Reading a designed minibinder one mutation at a time

Our target is a Pyridoxamine 5'-phosphate oxidase family protein from Mycobacteriaceae.

Target sequence: MAASVDLPRLAELLRGYRFAFLVTVGDDYRARTTAITPHFDGTRLDIGAVGPHGRENLSRRNAVTLVWPASGVDQYSLLVDGQAELPADPAGPVLVTPTKALLHRPMFEPGTQRAVGTAHDCVQLKAQ

Starting binder sequence: DDDDEDVAGLELEVPPSVPVNQTLSPEATDYLARLIADRFRELGGKMTKKKFAALRRFLRDILQ

In silico complex, binder last:
Amino acid sequence: MAASVDLPRLAELLRGYRFAFLVTVGDDYRARTTAITPHFDGTRLDIGAVGPHGRENLSRRNAVTLVWPASGVDQYSLLVDGQAELPADPAGPVLVTPTKALLHRPMFEPGTQRAVGTAHDCVQLKAQ
Amino acid sequence: DDDDEDVAGLELEVPPSVPVNQTLSPEATDYLARLIADRFRELGGKMTKKKFAALRRFLRDILQ
Repeated sequence: MAASVDLPRLAELLRGYRFAFLVTVGDDYRARTTAITPHFDGTRLDIGAVGPHGRENLSRRNAVTLVWPASGVDQYSLLVDGQAELPADPAGPVLVTPTKALLHRPMFEPGTQRAVGTAHDCVQLKAQ
Repeated sequence: DDDDEDVAGLELEVPPSVPVNQTLSPEATDYLARLIADRFRELGGKMTKKKFAALRRFLRDILQ
């Protein structure tokens, strides 16, 4: 089944980003945020090996989010929600299938870099 | 007693193999912290004020 994500556009946008934060949650609500350097092959994101606590989270809940930070407050951060696949070998790569991709930045007053409260500008990368 | 280490349920890591070579202003870093916290909640996590403060400090330390 083709993903609902515009994968070619995602691949194109990723060229402007350097690294991401991997966000996972386990059944005990244990949160983990880890810096990673994902590689996108056009279909799935290879996030490399994940440590024991991250693997424990993913074995229970395979939903993850990746966040590539914006280069500045008026620039978009890139977010990808996805489902992780754990390899049989703990040293092998974890692969993430994107299920949703978003560009996110604060909403600004016109002509300034002053954010308008908690409002945000959000663009979803939907497949046609 | 179960709540005596609010941040114990939060793990924050930059592996040595990941070169975090990006500097962000305090404002951009704070926005990133809120964004990560929101995604954490969407995944079913609980984000307390102490956990958020730890996340914010972590990001400010590595993105300076």

Everything I describe here, structures and outcomes alike, is computed by a structure prediction model, and none of it has been tested at the bench.

Trial 1 makes four mutations in the binder, A8S/E13D/I36R/R39K, and the variant ranks far worse than the parent sequence, which stays in place. In the parent, Glu13 on the binder's strand forms a salt bridge with target Arg32, while on the first helix Ile36 rests against target Phe21 and Arg39 pairs with target Asp81. Ala8, in a loop, makes only a faint contact with target Arg30. The model finds no placement of the variant that it trusts, so the new contacts can't be read. A charged Arg where Ile36 meets an aromatic ring is probably a poor match, but four changes arrive together and none can be singled out.

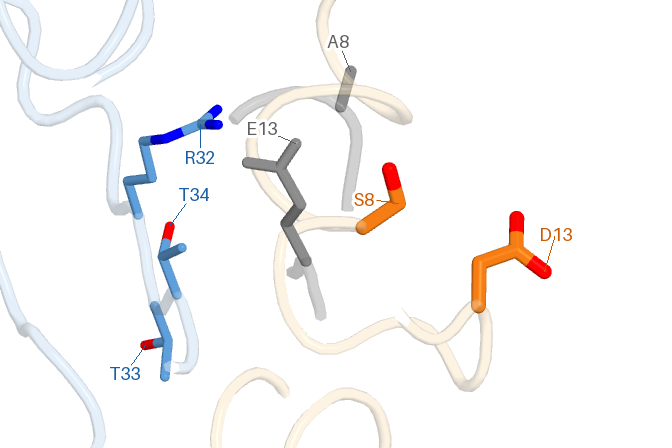
E13D and A8S in trial 1, with the variant laid onto the parent's pose, near target Arg32, Thr33 and Thr34; the old side chain is gray, the new one orange and the target's residues blue. These views use one predicted model apiece and draw its polar contacts as dashes; the text counts only contacts that most of the models share.

Trial 2 is E13M/A28H/R39H/F58W. By the model it is less likely to bind, and the parent sequence carries on. Met13 keeps the strand's backbone hydrogen bonds with target Thr33 and Ala35 but loses the salt bridge to Arg32. His39, on the first helix, still lies against target Thr65 and Leu79 but no longer pairs with Asp81. On the second helix, Trp58 gains contact with target Phe21 and Thr33. His28 touches several target residues, all lightly. The likely reading is that the new aromatic contact doesn't repay two lost charge pairs.

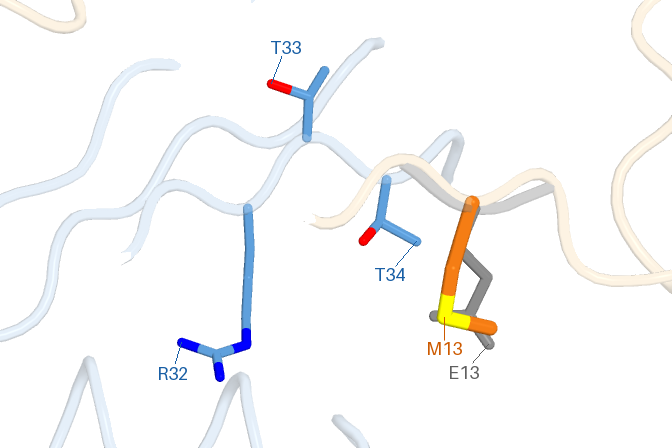
E13M in trial 2, near target Arg32, Thr33 and Thr34.

Trial 3 combines E11N/P15L/R39E/L43Y, and it too ranks worse, so we go back to the parent sequence. Glu11, on the strand, bridges target Arg30 and Arg32 and hydrogen-bonds to His53; Asn11 keeps only the backbone pairing and a contact with Arg32. Leu15 still covers target Thr34. Tyr43, on the first helix, gains hydrogen bonds around target Val64 and Thr65 but gives up Val23. The plainest suspect is Glu39, which puts a negative charge close to target Asp81, where Arg39 had been its partner. That remains an inference, since the four mutations are never separated.

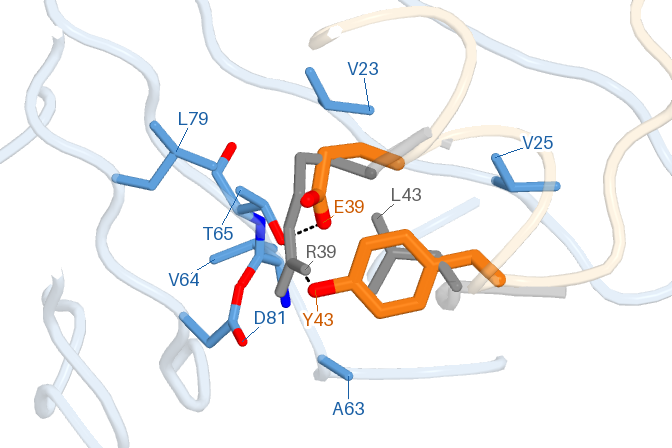
L43Y and R39E in trial 3, near target Val23, Val25, Ala63, Val64, Thr65, Leu79 and Asp81.

Trial 4 is a single mutation, V20I, and the prediction hardly moves. The parent sequence is kept. Residue 20 sits in the loop between the binder's strand and its first helix, where Val20 rests against target Phe19. Ile20 does the same job with one more carbon. Swapping one greasy side chain for a slightly larger one probably changes too little to matter here.

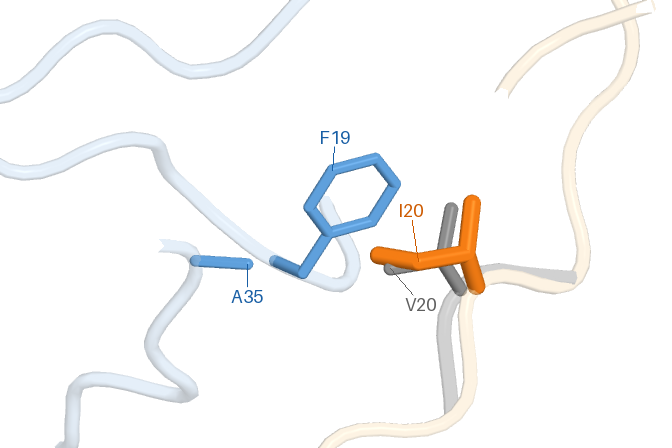
V20I in trial 4, near target Phe19 and Ala35.

Trial 5 pairs E13Y with L35G. The variant is predicted to bind more weakly, and the parent sequence stays. Tyr13 preserves the strand's backbone hydrogen bonds and its contact with target Thr34, but not the salt bridge to Arg32. On the first helix, Leu35 had been packed against target Leu79 and His104, and Gly35 has no steady contact at all. Glycine brings no side chain to fill that space, which may explain part of the loss, though the two mutations can't be told apart.

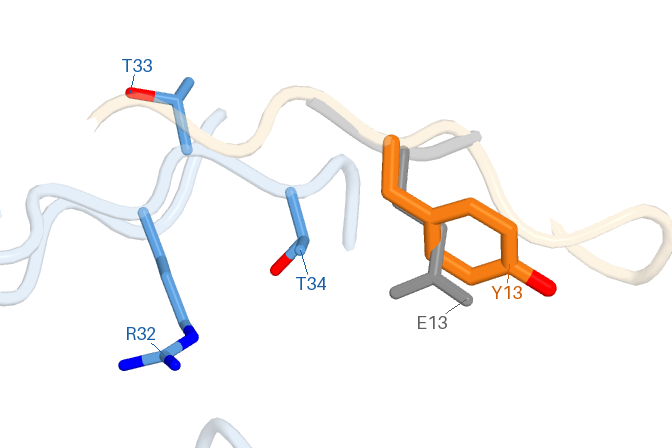
E13Y in trial 5, near target Arg32, Thr33 and Thr34.

Trial 6 is E11T/F40M, and this pair ranks better, so it becomes the new parent sequence. Thr11 gives up the salt bridges to target Arg30 and Arg32 and the hydrogen bond to His53, keeping the backbone pairing with Ala31 and Thr33 and a contact with Arg32. Met40, on the first helix, covers target Val23 and Ala31 just as Phe40 did. The salt bridge from Glu13 to Arg32 also disappears in this model. On paper, more contacts are lost than gained, so the contacts don't explain the improvement, and we can't say which mutation brings it.

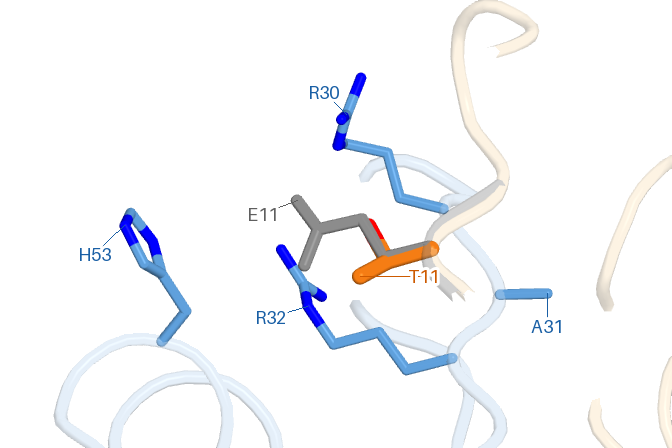
E11T in trial 6, near target Arg30, Ala31, Arg32 and His53.

Trial 7 changes one residue, G45A, in the loop after the first helix. By the model this is more likely to bind, and Ala45 joins the parent sequence. Gly45 only grazes target Val25 and Tyr29; Ala45 settles against Val25. The salt bridge between binder Glu13 and target Arg32 returns as well, while Leu32 loses its contact with target Phe21. Because the mutation stands alone, the gain belongs to it. A small nonpolar methyl group beside a valine is a plausible reason.

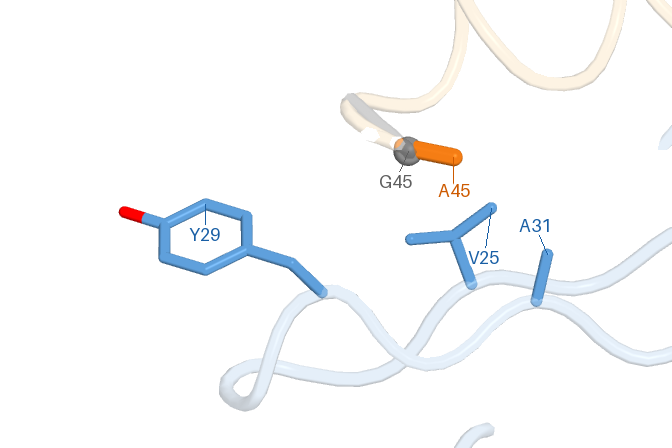
G45A in trial 7, near target Val25, Tyr29 and Ala31.

Trial 8 brings back V20I, now joined by L63F near the end of the binder. The ranking is level with the parent sequence, which is retained. Ile20 again matches Val20 on target Phe19. Phe63 does much more than Leu63, reaching target Phe19, Phe21 and Pro69, while binder Gln22 loses its contact with Phe19. Perhaps the new aromatic contact partly replaces an old one instead of adding to it.

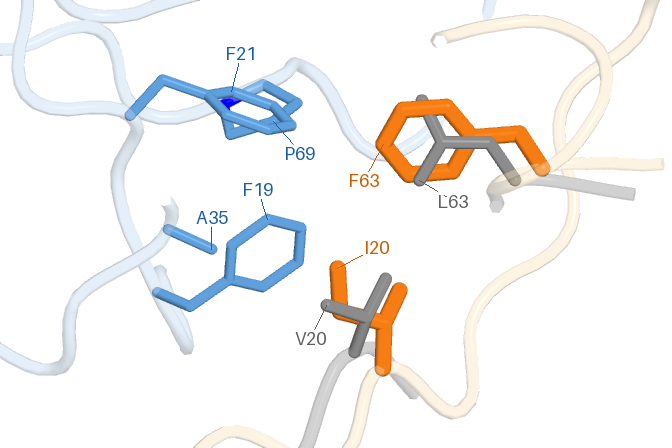
L63F and V20I in trial 8, near target Phe19, Phe21, Ala35 and Pro69.

Trial 9 is Q22M alone, and it comes out about even, so the parent sequence is unchanged. Gln22, in the loop before the first helix, touches target Phe19 and hydrogen-bonds to the backbone of Ala70. Met22 loses that hydrogen bond but spreads over Phe19, Pro69, Ala70 and Ser71. Elsewhere, binder Ala28 drops its contact with target Val73. A polar contact given up for a broader greasy one could well balance out.

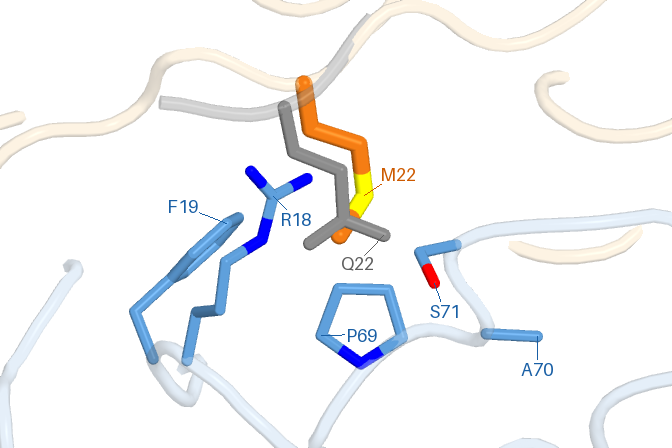
Q22M in trial 9, near target Arg18, Phe19, Pro69, Ala70 and Ser71.

Trial 10 is L35K/R39M, both on the first helix. It falls far behind, and the parent sequence holds. Leu35 had been packed on target His104; Lys35 merely brushes Leu79. Met39 still meets target Thr65 and now Val23, but it can't form the salt bridge that Arg39 makes with Asp81. Losing that charge pair is a reasonable suspect, with the loss at position 35 alongside it.

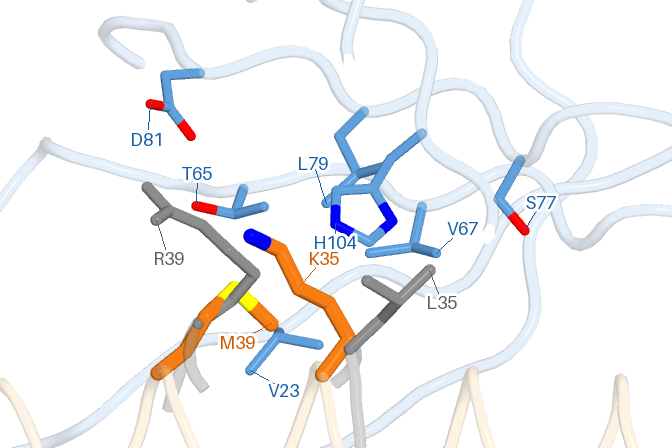
R39M and L35K in trial 10, near target Val23, Thr65, Val67, Ser77, Leu79, Asp81 and His104.

Trial 11 is L10V/I36L/R39L/A45D, and the model ranks it far worse than the parent sequence, which we keep. Val10, on the strand, loses Leu10's contact with target Ala31. Leu36 keeps the contacts of Ile36 with Phe21 and Val67. Leu39 stays on Thr65 and Leu79 but has no charge to offer Asp81. Asp45 reaches target Arg30 and hydrogen-bonds to the backbone of Ala31, yet leaves Val25. Once more the missing partner for Asp81 is a fair suspect, but not an isolated one.

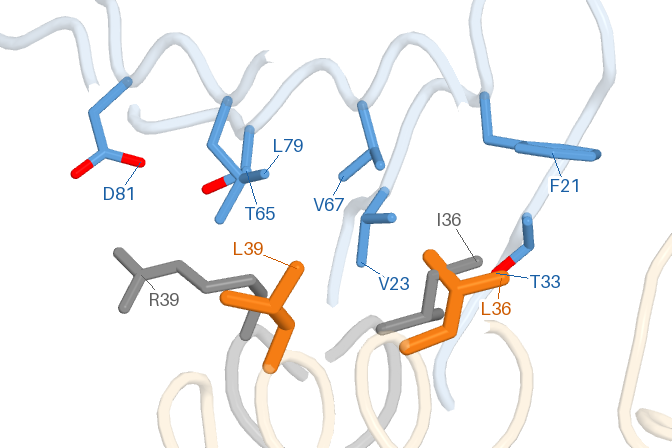
I36L and R39L in trial 11, near target Phe21, Val23, Thr33, Thr65, Val67, Leu79 and Asp81.

Trial 12 tests L63F by itself. The outcome is about the same as for the parent sequence, so Leu63 remains. Phe63 again packs on target Phe19, Phe21 and Pro69, and Gln22 again lets go of Phe19. The exchange suggested earlier still fits: contact is gained at one residue and lost at its neighbor on the target.

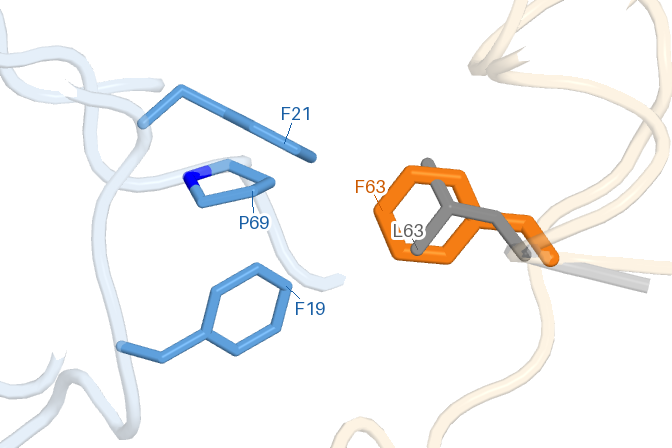
L63F in trial 12, near target Phe19, Phe21 and Pro69.

Trial 13 is V14K/V20I, and there is no real change in rank; the parent sequence stands. Val14, on the strand, packs on target Ala35, whereas Lys14 only skims it. Ile20 holds its place on Phe19. Glu13 loses its salt bridge to Arg32, while Leu32 regains target Phe21. These small gains and losses may cancel, but the contacts don't settle the matter.

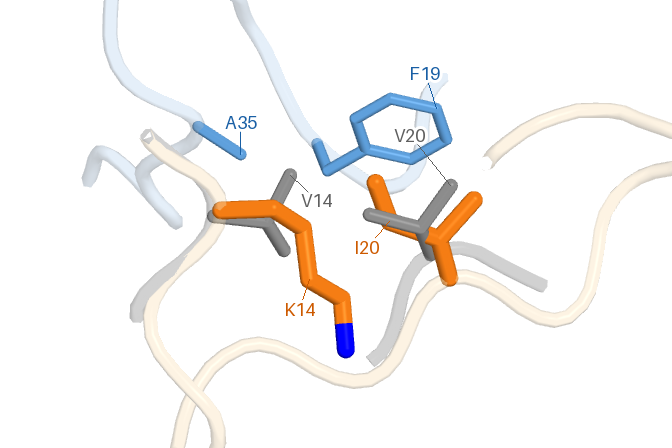
V20I and V14K in trial 13, near target Phe19 and Ala35.

Trial 14 is D4R/P15A/V20I/Q22M, and the variant is predicted to bind more tightly. It becomes the parent sequence. Residue 4, in the leading loop, has no steady target contact before or after. Ala15 trades Pro15's packing on target Thr34 and Ala35 for a backbone hydrogen bond with Ala35, which proline, lacking a backbone N-H, is less equipped to make. Ile20 stays on Phe19, and Met22 covers Phe19, Pro69, Ala70 and Ser71. V20I and Q22M each made little difference alone, so the gain may lie in P15A, D4R or the combination; nothing here separates them.

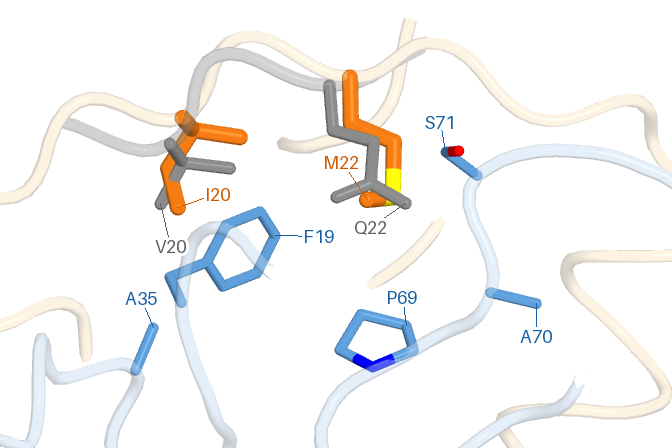
Q22M and V20I in trial 14, near target Phe19, Ala35, Pro69, Ala70 and Ser71.

Trial 15 is N21G/M47I, two loop mutations, and the prediction is essentially unmoved. The parent sequence remains. Asn21 and Gly21 both make only slight contact with target Arg18. Met47 has no steady contact, and Ile47 just reaches Ala31. The backbone of binder Pro19 gains a hydrogen bond to Arg18. Positions that touch the target so lightly probably have little to lose.

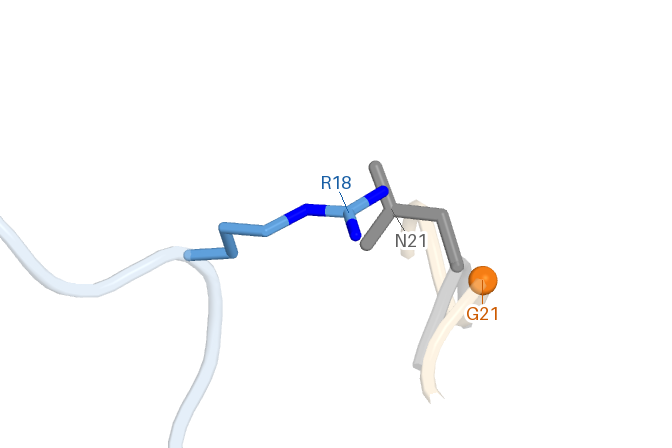
N21G in trial 15, near target Arg18.

Trial 16 is E13S/P19N/Y31M/A45E, and it ranks worse, leaving the parent sequence as it was. Ser13 keeps its hydrogen bonds but not the salt bridge to Arg32. Asn19 loses Pro19's light touch on target Phe19 and Thr37. On the first helix, Tyr31 hydrogen-bonds to His104 and to the backbone of Arg105; Met31 moves to Val73, Pro106 and Phe108 and can form neither bond through its side chain. Glu45 swaps Val25 for Ala31. Lost polar contacts are the likeliest theme, with no single culprit.

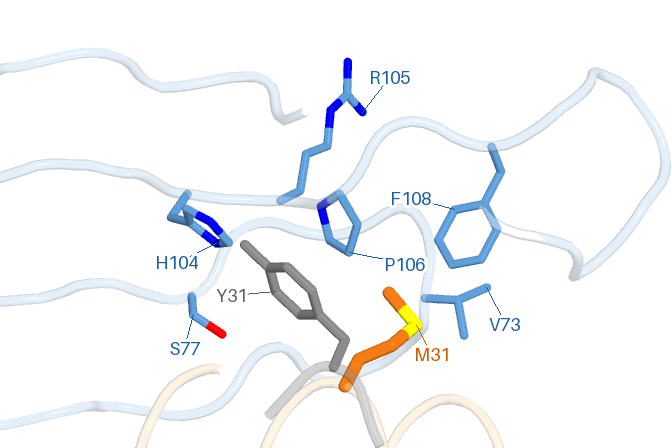
Y31M in trial 16, near target Val73, Ser77, His104, Arg105, Pro106 and Phe108.

Trial 17 is V14K/P19K. By the model it is less likely to bind, and the parent sequence is kept. Lys14 still packs on target Ala35, but Lys19 loses the faint contacts of Pro19, and Val18 comes away from Ala35. Two added positive charges beside a mostly nonpolar patch may be unwelcome, though V14K was tolerated alongside V20I, so the contacts leave the cause open.

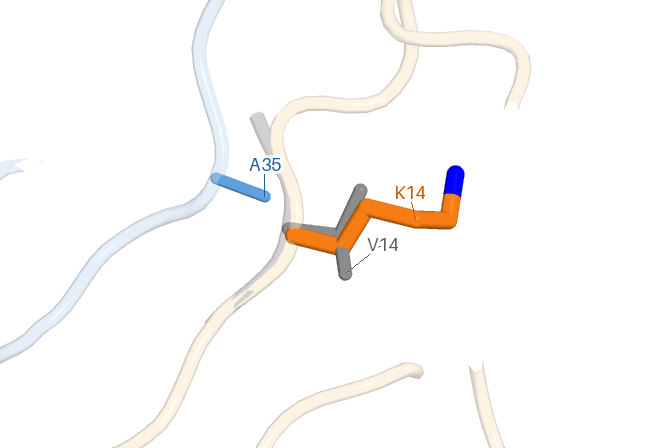
V14K in trial 17, near target Ala35.

The best design overall is therefore the one from trial 14. It differs from the start by D4R, E11T, P15A, V20I, Q22M, F40M and G45A, and it is predicted to bind far better than the starting sequence.

Final binder sequence: DDDREDVAGLTLEVAPSVPINMTLSPEATDYLARLIADRMRELGAKMTKKKFAALRRFLRDILQ

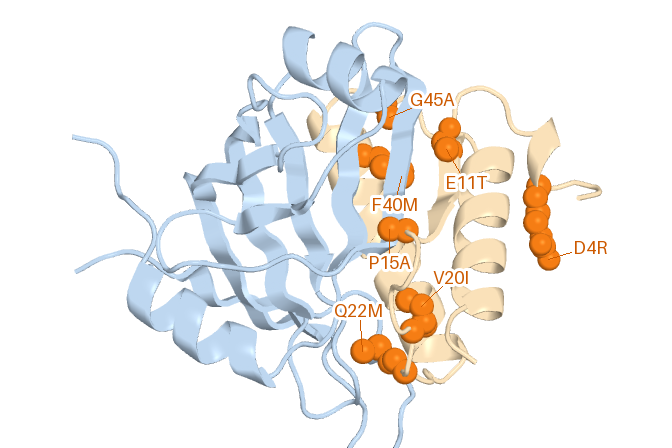
The whole final complex, with the target in pale blue, the binder in pale orange and the side chains that differ from the start as orange spheres.

So what does this target want from a binder? The predictions favor a strand that pairs its backbone with target Ala31, Thr33 and Ala35. On that strand they favor Glu13, facing Arg32: Asp, Met, Tyr and Ser all come in losing sets, though always with other mutations. Position 11 can give up its charge, since Thr sits in an improved pair.

On the first helix, Arg39 beside Asp81 looks most worth keeping. Lys, His, Glu, Met and Leu all appear in variants that rank worse, again never alone. Leu35 and Leu43 fill nonpolar ground, and Tyr31 adds polar contacts near His104; replacements there also lose, in company. Position 40 accepts Met on Val23 and Ala31.

In the loops, Ile20 and Met22 suit the greasy surface around Phe19 and Pro69, although neither helps measurably alone. Position 45 gives the clearest lesson: a small nonpolar Ala against Val25 is favored over Gly, while Asp and Glu appear only in losing sets. What the predictions advise against is a negative charge near Asp81, an emptied site at Leu35, and trust in contact counts alone, because Phe63 gains several contacts and no predicted advantage.